Student: The target is a DNA-binding protein from Pseudomonadota, with this sequence: MLNHGDVWRAVDKLAAAYGLSASGLARKAGLDPTTFNKSKRVTSEGKLRWPSTESISKILKATNANLQEFISYVENGTNPAPRNVPLIGFAQAGKQGYFDDAGYPTGGGWDEISFPGSTDPHAFALEIAGDSMEPVFRDGDIVVVSPEGGVRRGDRVVVKTRDGEVMAKVLKRQSAQRIELSSFNPAHEDREFPLSDIEWIARIIWAAQ

The starting design is a 68-residue minibinder: PTYMDRVMVAEGLDSPSSMFFYRAAKRAAAAGNYNLAEKILELLFDLRGISERNMRRYIREFMREAQQ

Computed backbone of the complex, before any changes:
């Protein structure tokens, strides 16, 4: 017998995987918008209510998901659904032809890593090489970056220059013409680049250390 | 008709949405993915309120026939 809470969490995880609220998923599936409301999951008397086979089949069809995917959400616990993202080494990231004009990895055949959720479909992981980012990031640490949504002052970012240098920094300032980056190590000087020298910049959204 | 075919009718699980689950379980078993087939049937039976004792008997006989 499956756990009632885990089944409902799988409904929520499916909605989140498509950037939808529970009511948004219900509407997309042609169901009453309140079908998956938390108030419909347990009666006022404390009785457990399960989703119907009809509602499950409809949300799977509406999202083009299958039962294997839905069952994986049931089994994966209380955390956001893990995502597989491409894993790229810093040396590889410095080479040309691996990213499109928006800074997204191109091609296939990348190793993958699973990390706790994000809504950016273009997120990717980078393996840190060397010690220039100590003490915050060490050789072999994994960071996940989100190229969507831009960057703001104070963000931890990964920057690739057109010369192929890849670095993790704190965004100090960005103007129409220049970008200023501070180091995680306060003993290192700030760096500054014309924006024309920057191939891409992406915000760090997760790190495994 | 198979054992599970008769169970689906007898338990009133012959609606299109219930049959969607059952067909998926049969496809998984035909591909040799017996763990997935079992999980799909467990989900179906839990959603439809089938007792634990009955669902275990139904799944056991389904697996026996699928592995012949």
């Amino acid at each position: 017998m499956l756990n009632h809470g885990d089944v409902w969490r799988a409904v929520d995880k499916l909605a989140a995987a498509y950037g939808l609220s529970a009511s948004g998923l219900a509407r997309k599936a042609g169901l009453d918008p309140t079908t998956f409301n938390k108030s419909k999951r347990v009666t006022s008397e404390g009785k457990l209510r399960w989703p119907s086979t009809e509602s499950i089949s409809k949300i799977l069809k509406a999202t083009n998901a299958n039962l294997q995917e839905f069952i994986s959400y049931v089994e994966n616990g209380t955390n956001p659904a893990p995502r597989n993202v491409p894993l790229i080494g810093f040396a590889q990231a410095g080479k040309q032809g691996y990213f499109d004009d928006a800074g997204y990895p191109t091609g296939g055949g990348w190793d993958e890593i699973s990390f706790p959720g994000s809504t950016d479909p273009h997120a990717f992981a980078l393996e840190i090489a060397g010690d220039s980012m100590e003490p915050v990031f060490r050789d072999g640490d994994i960071v996940v970056v989100s190229p969507e949504g831009g960057v703001r002052r104070g963000d931890r970012v990964v920057v690739k220059t057109r010369d192929g240098e890849v670095m993790a920094k704190v965004l100090k300032r960005q103007s129409a013409q220049r970008i200023e980056l501070s180091s995680f190590n306060p003993a290192h000087e700030d760096r500054e680049f014309p924006l024309s020298d920057i191939e891409w910049i992406a915000r760090i959204i997760w790190a495994a250390q | 008709p198979t054992y599970m075919d008769r169970v689906m009718v007898a338990e009133g699980l012959d609606s299109p949405s219930s049959m969607f689950f059952y067909r998926a379980a049969k496809r998984a078993a035909a591909a040799g993915n017996y763990n997935l087939a079992e999980k799909i049937l467990e989900l179906l039976f839990d959603l439809r309120g089938i007792s634990e004792r009955n669902m275990r008997r139904y799944i056991r006989e389904f697996m026996r026939e699928a592995q012949q």

Where do they meet?

Tutor: The target offers hydrophobic helix residues, including V7, I56, L60, L67, F70 and I71, alongside polar T53, E54 and E75 and loop residues M1, L2, W50 and P51. The binder covers this site mainly with helices 2 and 3. All structures and outcomes here are computed, with no laboratory measurement behind them.

Student: What does F21H do in the binder's helix 2?

Tutor: F21 rests against target T53, I56 and L67. Histidine is predicted to weaken binding greatly compared with the start. The mutant cannot be placed reliably on the target, so its contacts are unknown, but a smaller, polar ring probably suits this largely hydrophobic patch poorly.

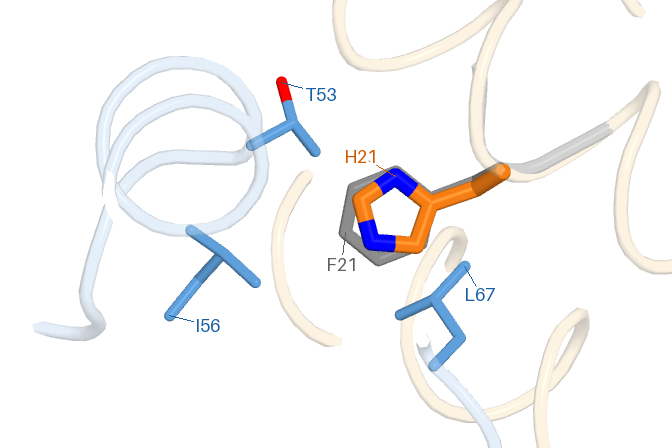
Binder edit F21H overlaid on the earlier pose, with the old side chain gray, the new one orange, and target T53, I56 and L67 blue. Here and below, any dashes link polar atoms that lie close in one sampled model; the description keeps to bonds found in a majority of the models.

Student: And L36M, in helix 3?

Tutor: Binder L36 touches target Q68. With methionine, computed binding is about the same, and the start remains the running best. The binder shifts, and the new side chain reaches target I71 as well as Q68, so an added contact need not bring a gain.

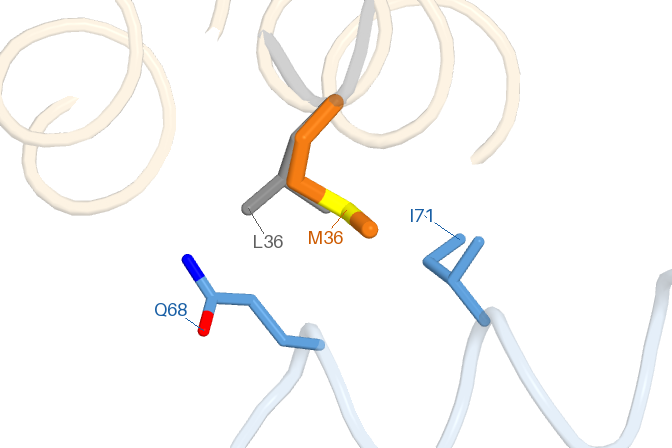
Binder edit L36M beside target Q68 and I71.

Student: What about S15D?

Tutor: S15 lies in a binder loop and has no consistent contact with the target. Predicted affinity rises, making this mutant the running best. The aspartate only grazes target T53, so contacts do not explain the gain. One possibility is that its negative charge stabilizes the beginning of the binder's helix 2.

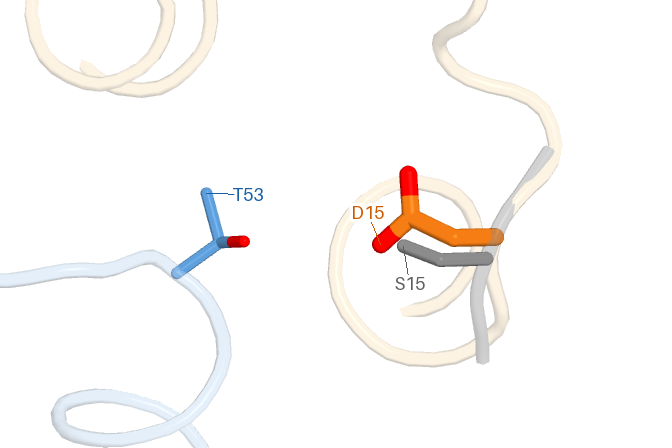
Binder edit S15D near target T53.

Student: With S15D carried forward, how does L43F fare?

Tutor: L43, in the binder's helix 3, nestles among target L2, V7, F70 and I71. The edit is strongly disfavored by the calculation. Phenylalanine trades target V7 for I56, and the binder moves. Its D46 and L47 gain packing against target L2, but its F20, L36 and D46 lose target L67, I71 and W50, respectively. The ring may be too bulky to fit without displacing its neighbors.

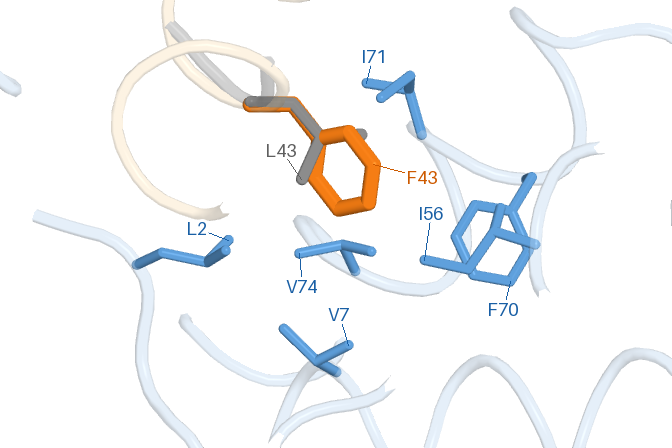
Binder edit L43F among target L2, V7, I56, F70, I71 and V74.

Student: What happens with F21A?

Tutor: This removes the binder ring that lies against target T53, I56 and L67. Computed binding goes down sharply, and no dependable bound arrangement emerges. A methyl group is presumably too small to cover the patch.

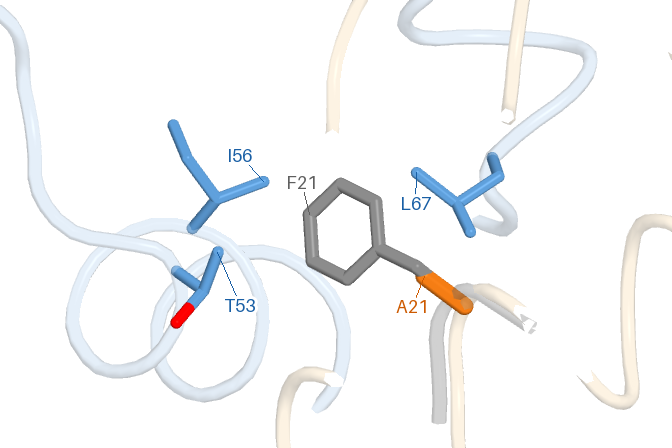
Binder edit F21A overlaid on the earlier pose, with target T53, I56 and L67.

Student: And F20W, next door?

Tutor: Binder F20 contacts target S57, L60 and L67. Predicted affinity is essentially unchanged, so the edit is not kept. Tryptophan retains those partners and adds target K61, while target I71 gains binder I40 and loses binder L36 and L43. There seems to be room for a larger ring, but no net benefit.

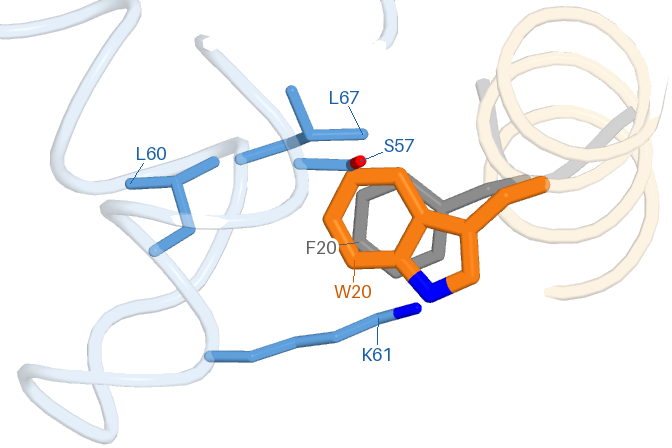
Binder edit F20W with target S57, L60, K61 and L67.

Student: What does K39Y do?

Tutor: K39, in the binder's helix 3, lies along target I71 and E75. Tyrosine is expected to hurt binding badly, and the mutant's placement is uncertain. Lysine probably suits this spot because its flexible chain can cover the isoleucine while bringing a positive charge near the glutamate, which a neutral ring cannot do.

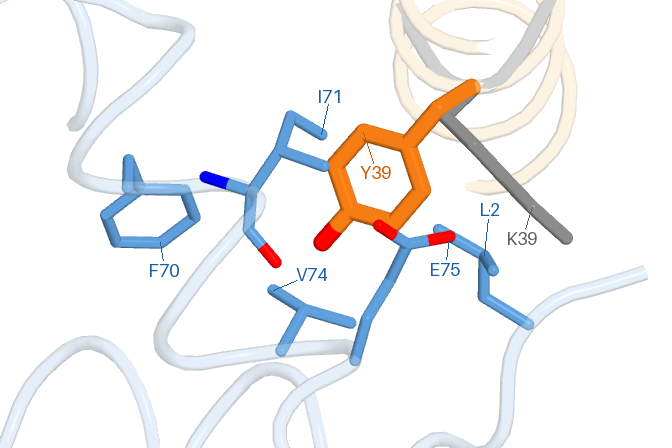
Binder edit K39Y overlaid on the earlier pose, with target residues including I71 and E75.

Student: How about F21Y?

Tutor: This adds a hydroxyl to the binder ring facing target T53, I56 and L67. Predicted affinity falls steeply. Tyrosine keeps those contacts and hydrogen-bonds to the backbone of target T53. However, binder S17 loses its bond to the backbone of target E54, and binder F20 and L36 lose target L60 and I71, respectively. Accommodating a polar group here seems to disturb the surrounding fit.

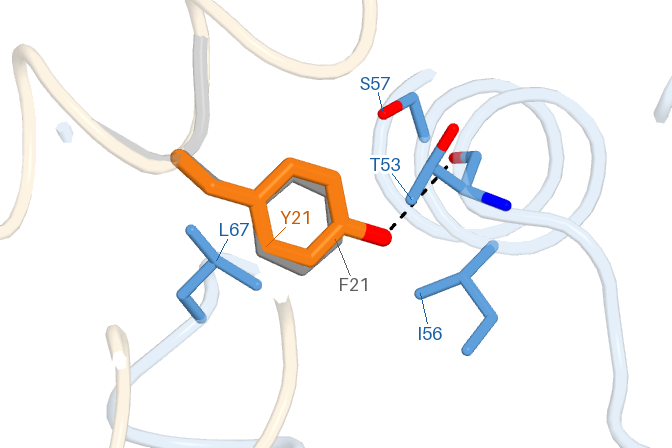
Binder edit F21Y with target T53, I56, S57 and L67.

Student: And S18H?

Tutor: S18, in the binder's helix 2, only brushes target T53. The edit is predicted to weaken binding greatly. Histidine packs against T53 and hydrogen-bonds to it, but binder R48 loses that same threonine. The bond from binder S17 to target E54 also goes, as does the contact of binder L36 with target I71. The larger residue probably crowds out more useful interactions.

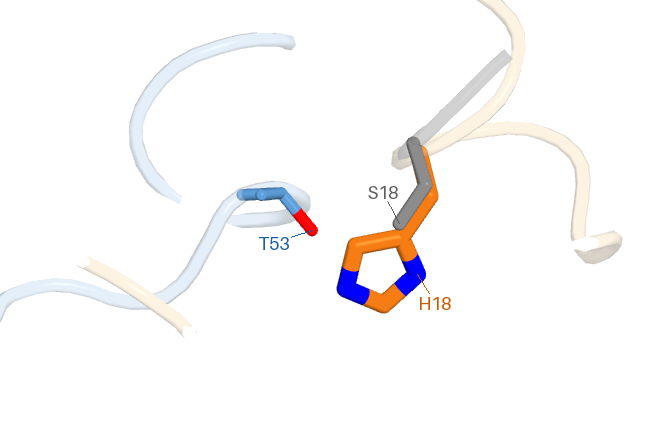
Binder edit S18H beside target T53.

Student: What does F21H do with S15D present?

Tutor: Binder F21 still sits against target T53, I56 and L67 in the running best. Computed binding again goes far down, with no trustworthy placement. Together, histidine, alanine and tyrosine suggest that this position needs both bulk and a fully nonpolar side chain.

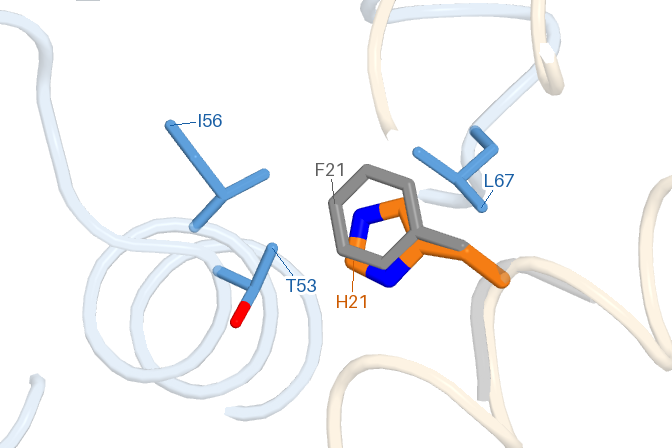
Binder edit F21H overlaid on the earlier pose, beside target T53, I56 and L67.

Student: What about I40L?

Tutor: I40, in the binder's helix 3, touches target L67. The calculation strongly disfavors leucine. It reaches both L67 and I71 on the target, while binder F20 loses target L60. Moving the side chain's branch may upset the packing, though these small contact changes hardly explain so large an effect.

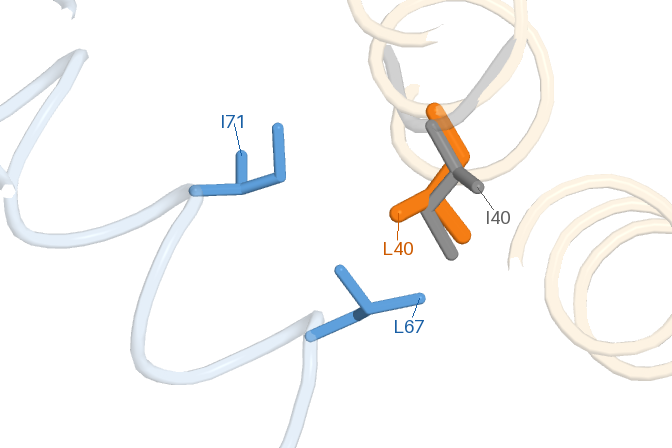
Binder edit I40L with target L67 and I71.

Student: How does S17K fare?

Tutor: S17, in the binder's helix 2, sits against target T53 and E54, hydrogen-bonding to the former and to the backbone of the latter. Lysine is expected to hurt binding. It touches both residues but makes neither bond, and binder F20 loses target S57. Serine's short reach likely puts its hydroxyl just where those partners can use it.

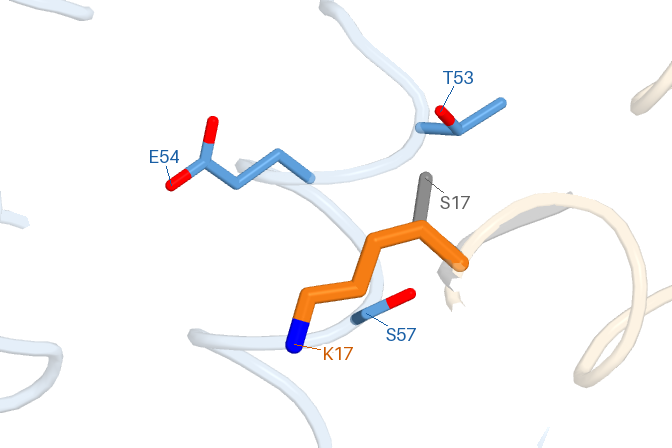
Binder edit S17K with target T53, E54 and S57.

Student: And N35H?

Tutor: N35, in the binder's helix 3, makes only glancing contact with target E75. Computed binding goes up, and S15D/N35H becomes the running best. Histidine packs against E75 and hydrogen-bonds to it. Its ring probably spans a gap that asparagine leaves open.

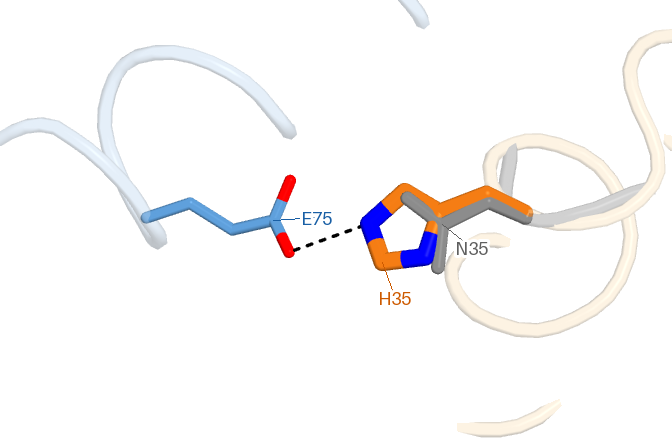
Binder edit N35H beside target E75.

Student: What does K39Y do in that background?

Tutor: Binder K39 now rests on target I71 alone. Predicted affinity again falls sharply, and the mutant has no reliable docked position. Since the lysine no longer packs against target E75, losing that contact is unlikely to be the whole explanation. The rigid ring may simply fit poorly in both backgrounds.

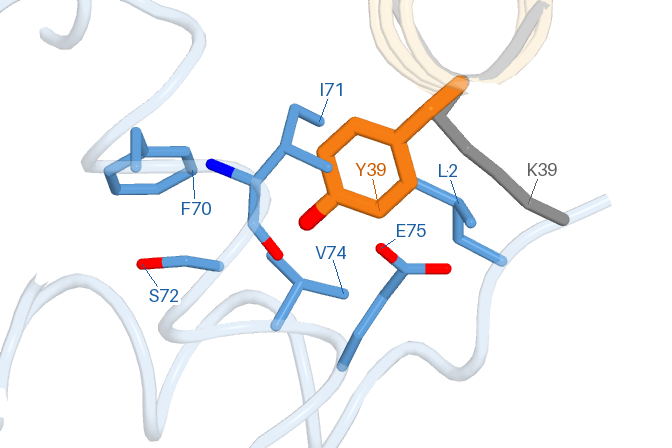
Binder edit K39Y overlaid on the earlier pose, with target residues including F70, I71, V74 and E75.

Student: What about M55A, in the binder's helix 4?

Tutor: Binder M55 scarcely reaches target M1. Alanine is predicted to strengthen binding, so the edit joins the running best. A55 packs against target M1, and binder E42 now does too. Trimming the side chain may let the target's N-terminus settle closer.

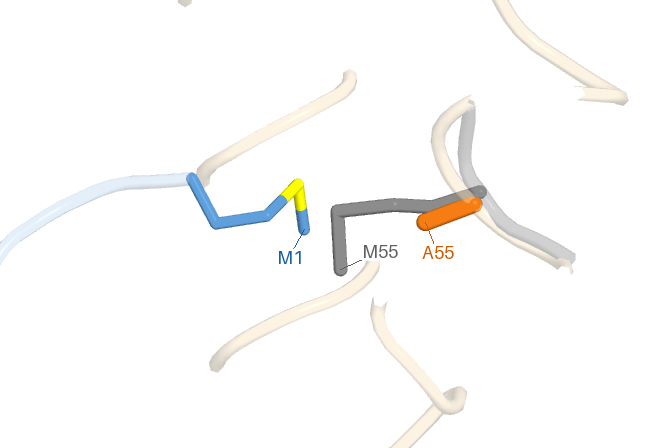
Binder edit M55A beside target M1.

Student: And L44A?

Tutor: L44, in the binder's helix 3, just skims target T53. Computed binding holds about level, and the running best stays as it is. Alanine's contact is equally marginal, suggesting that this side chain contributes little to the interface.

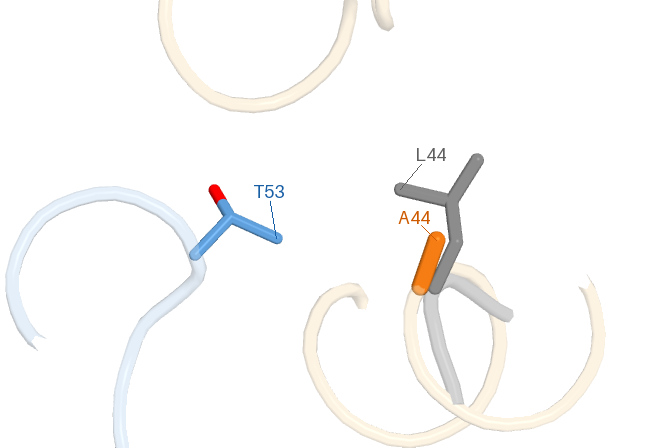
Binder edit L44A near target T53.

Student: Which design is best overall?

Tutor: It is S15D/N35H/M55A, with a confidently modelled interface and predicted binding far stronger than the start's: PTYMDRVMVAEGLDDPSSMFFYRAAKRAAAAGNYHLAEKILELLFDLRGISERNARRYIREFMREAQQ

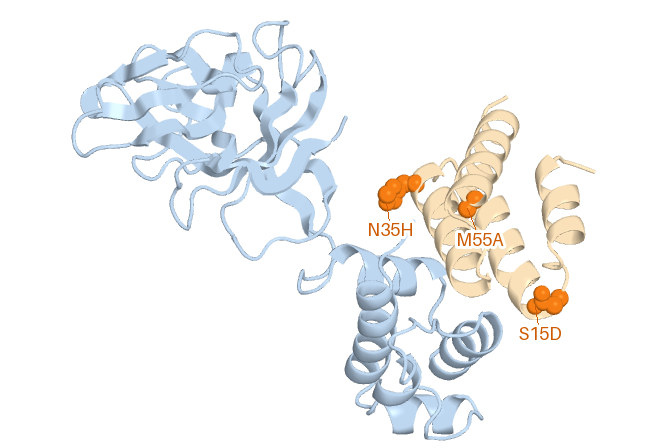
The whole final complex, with the target pale blue, the binder pale orange, and the side chains changed by S15D/N35H/M55A as orange spheres.

Student: So what does this target want from a binder?

Tutor: The predictions favor a closely fitted hydrophobic center: binder F21 against target I56 and L67, binder I40 against target L67, and binder L43 among target L2, V7, F70 and I71. Binder D46 and L47 also meet the target's loops, but no edit tests them.

Around that center, they favor a small hydrogen-bonding serine at binder position 17, histidine at 35 facing target E75, flexible lysine at 39, aspartate at 15, and a small alanine at 55 beside target M1. Binder positions 20, 36 and 44 tolerate the replacements tried.

They disfavor shrinking binder F21 or making it more polar, changing the branching at 40, and putting bulkier side chains at 17, 18, 39 or 43. Even a new hydrogen bond can accompany weaker predicted binding when neighboring contacts are lost.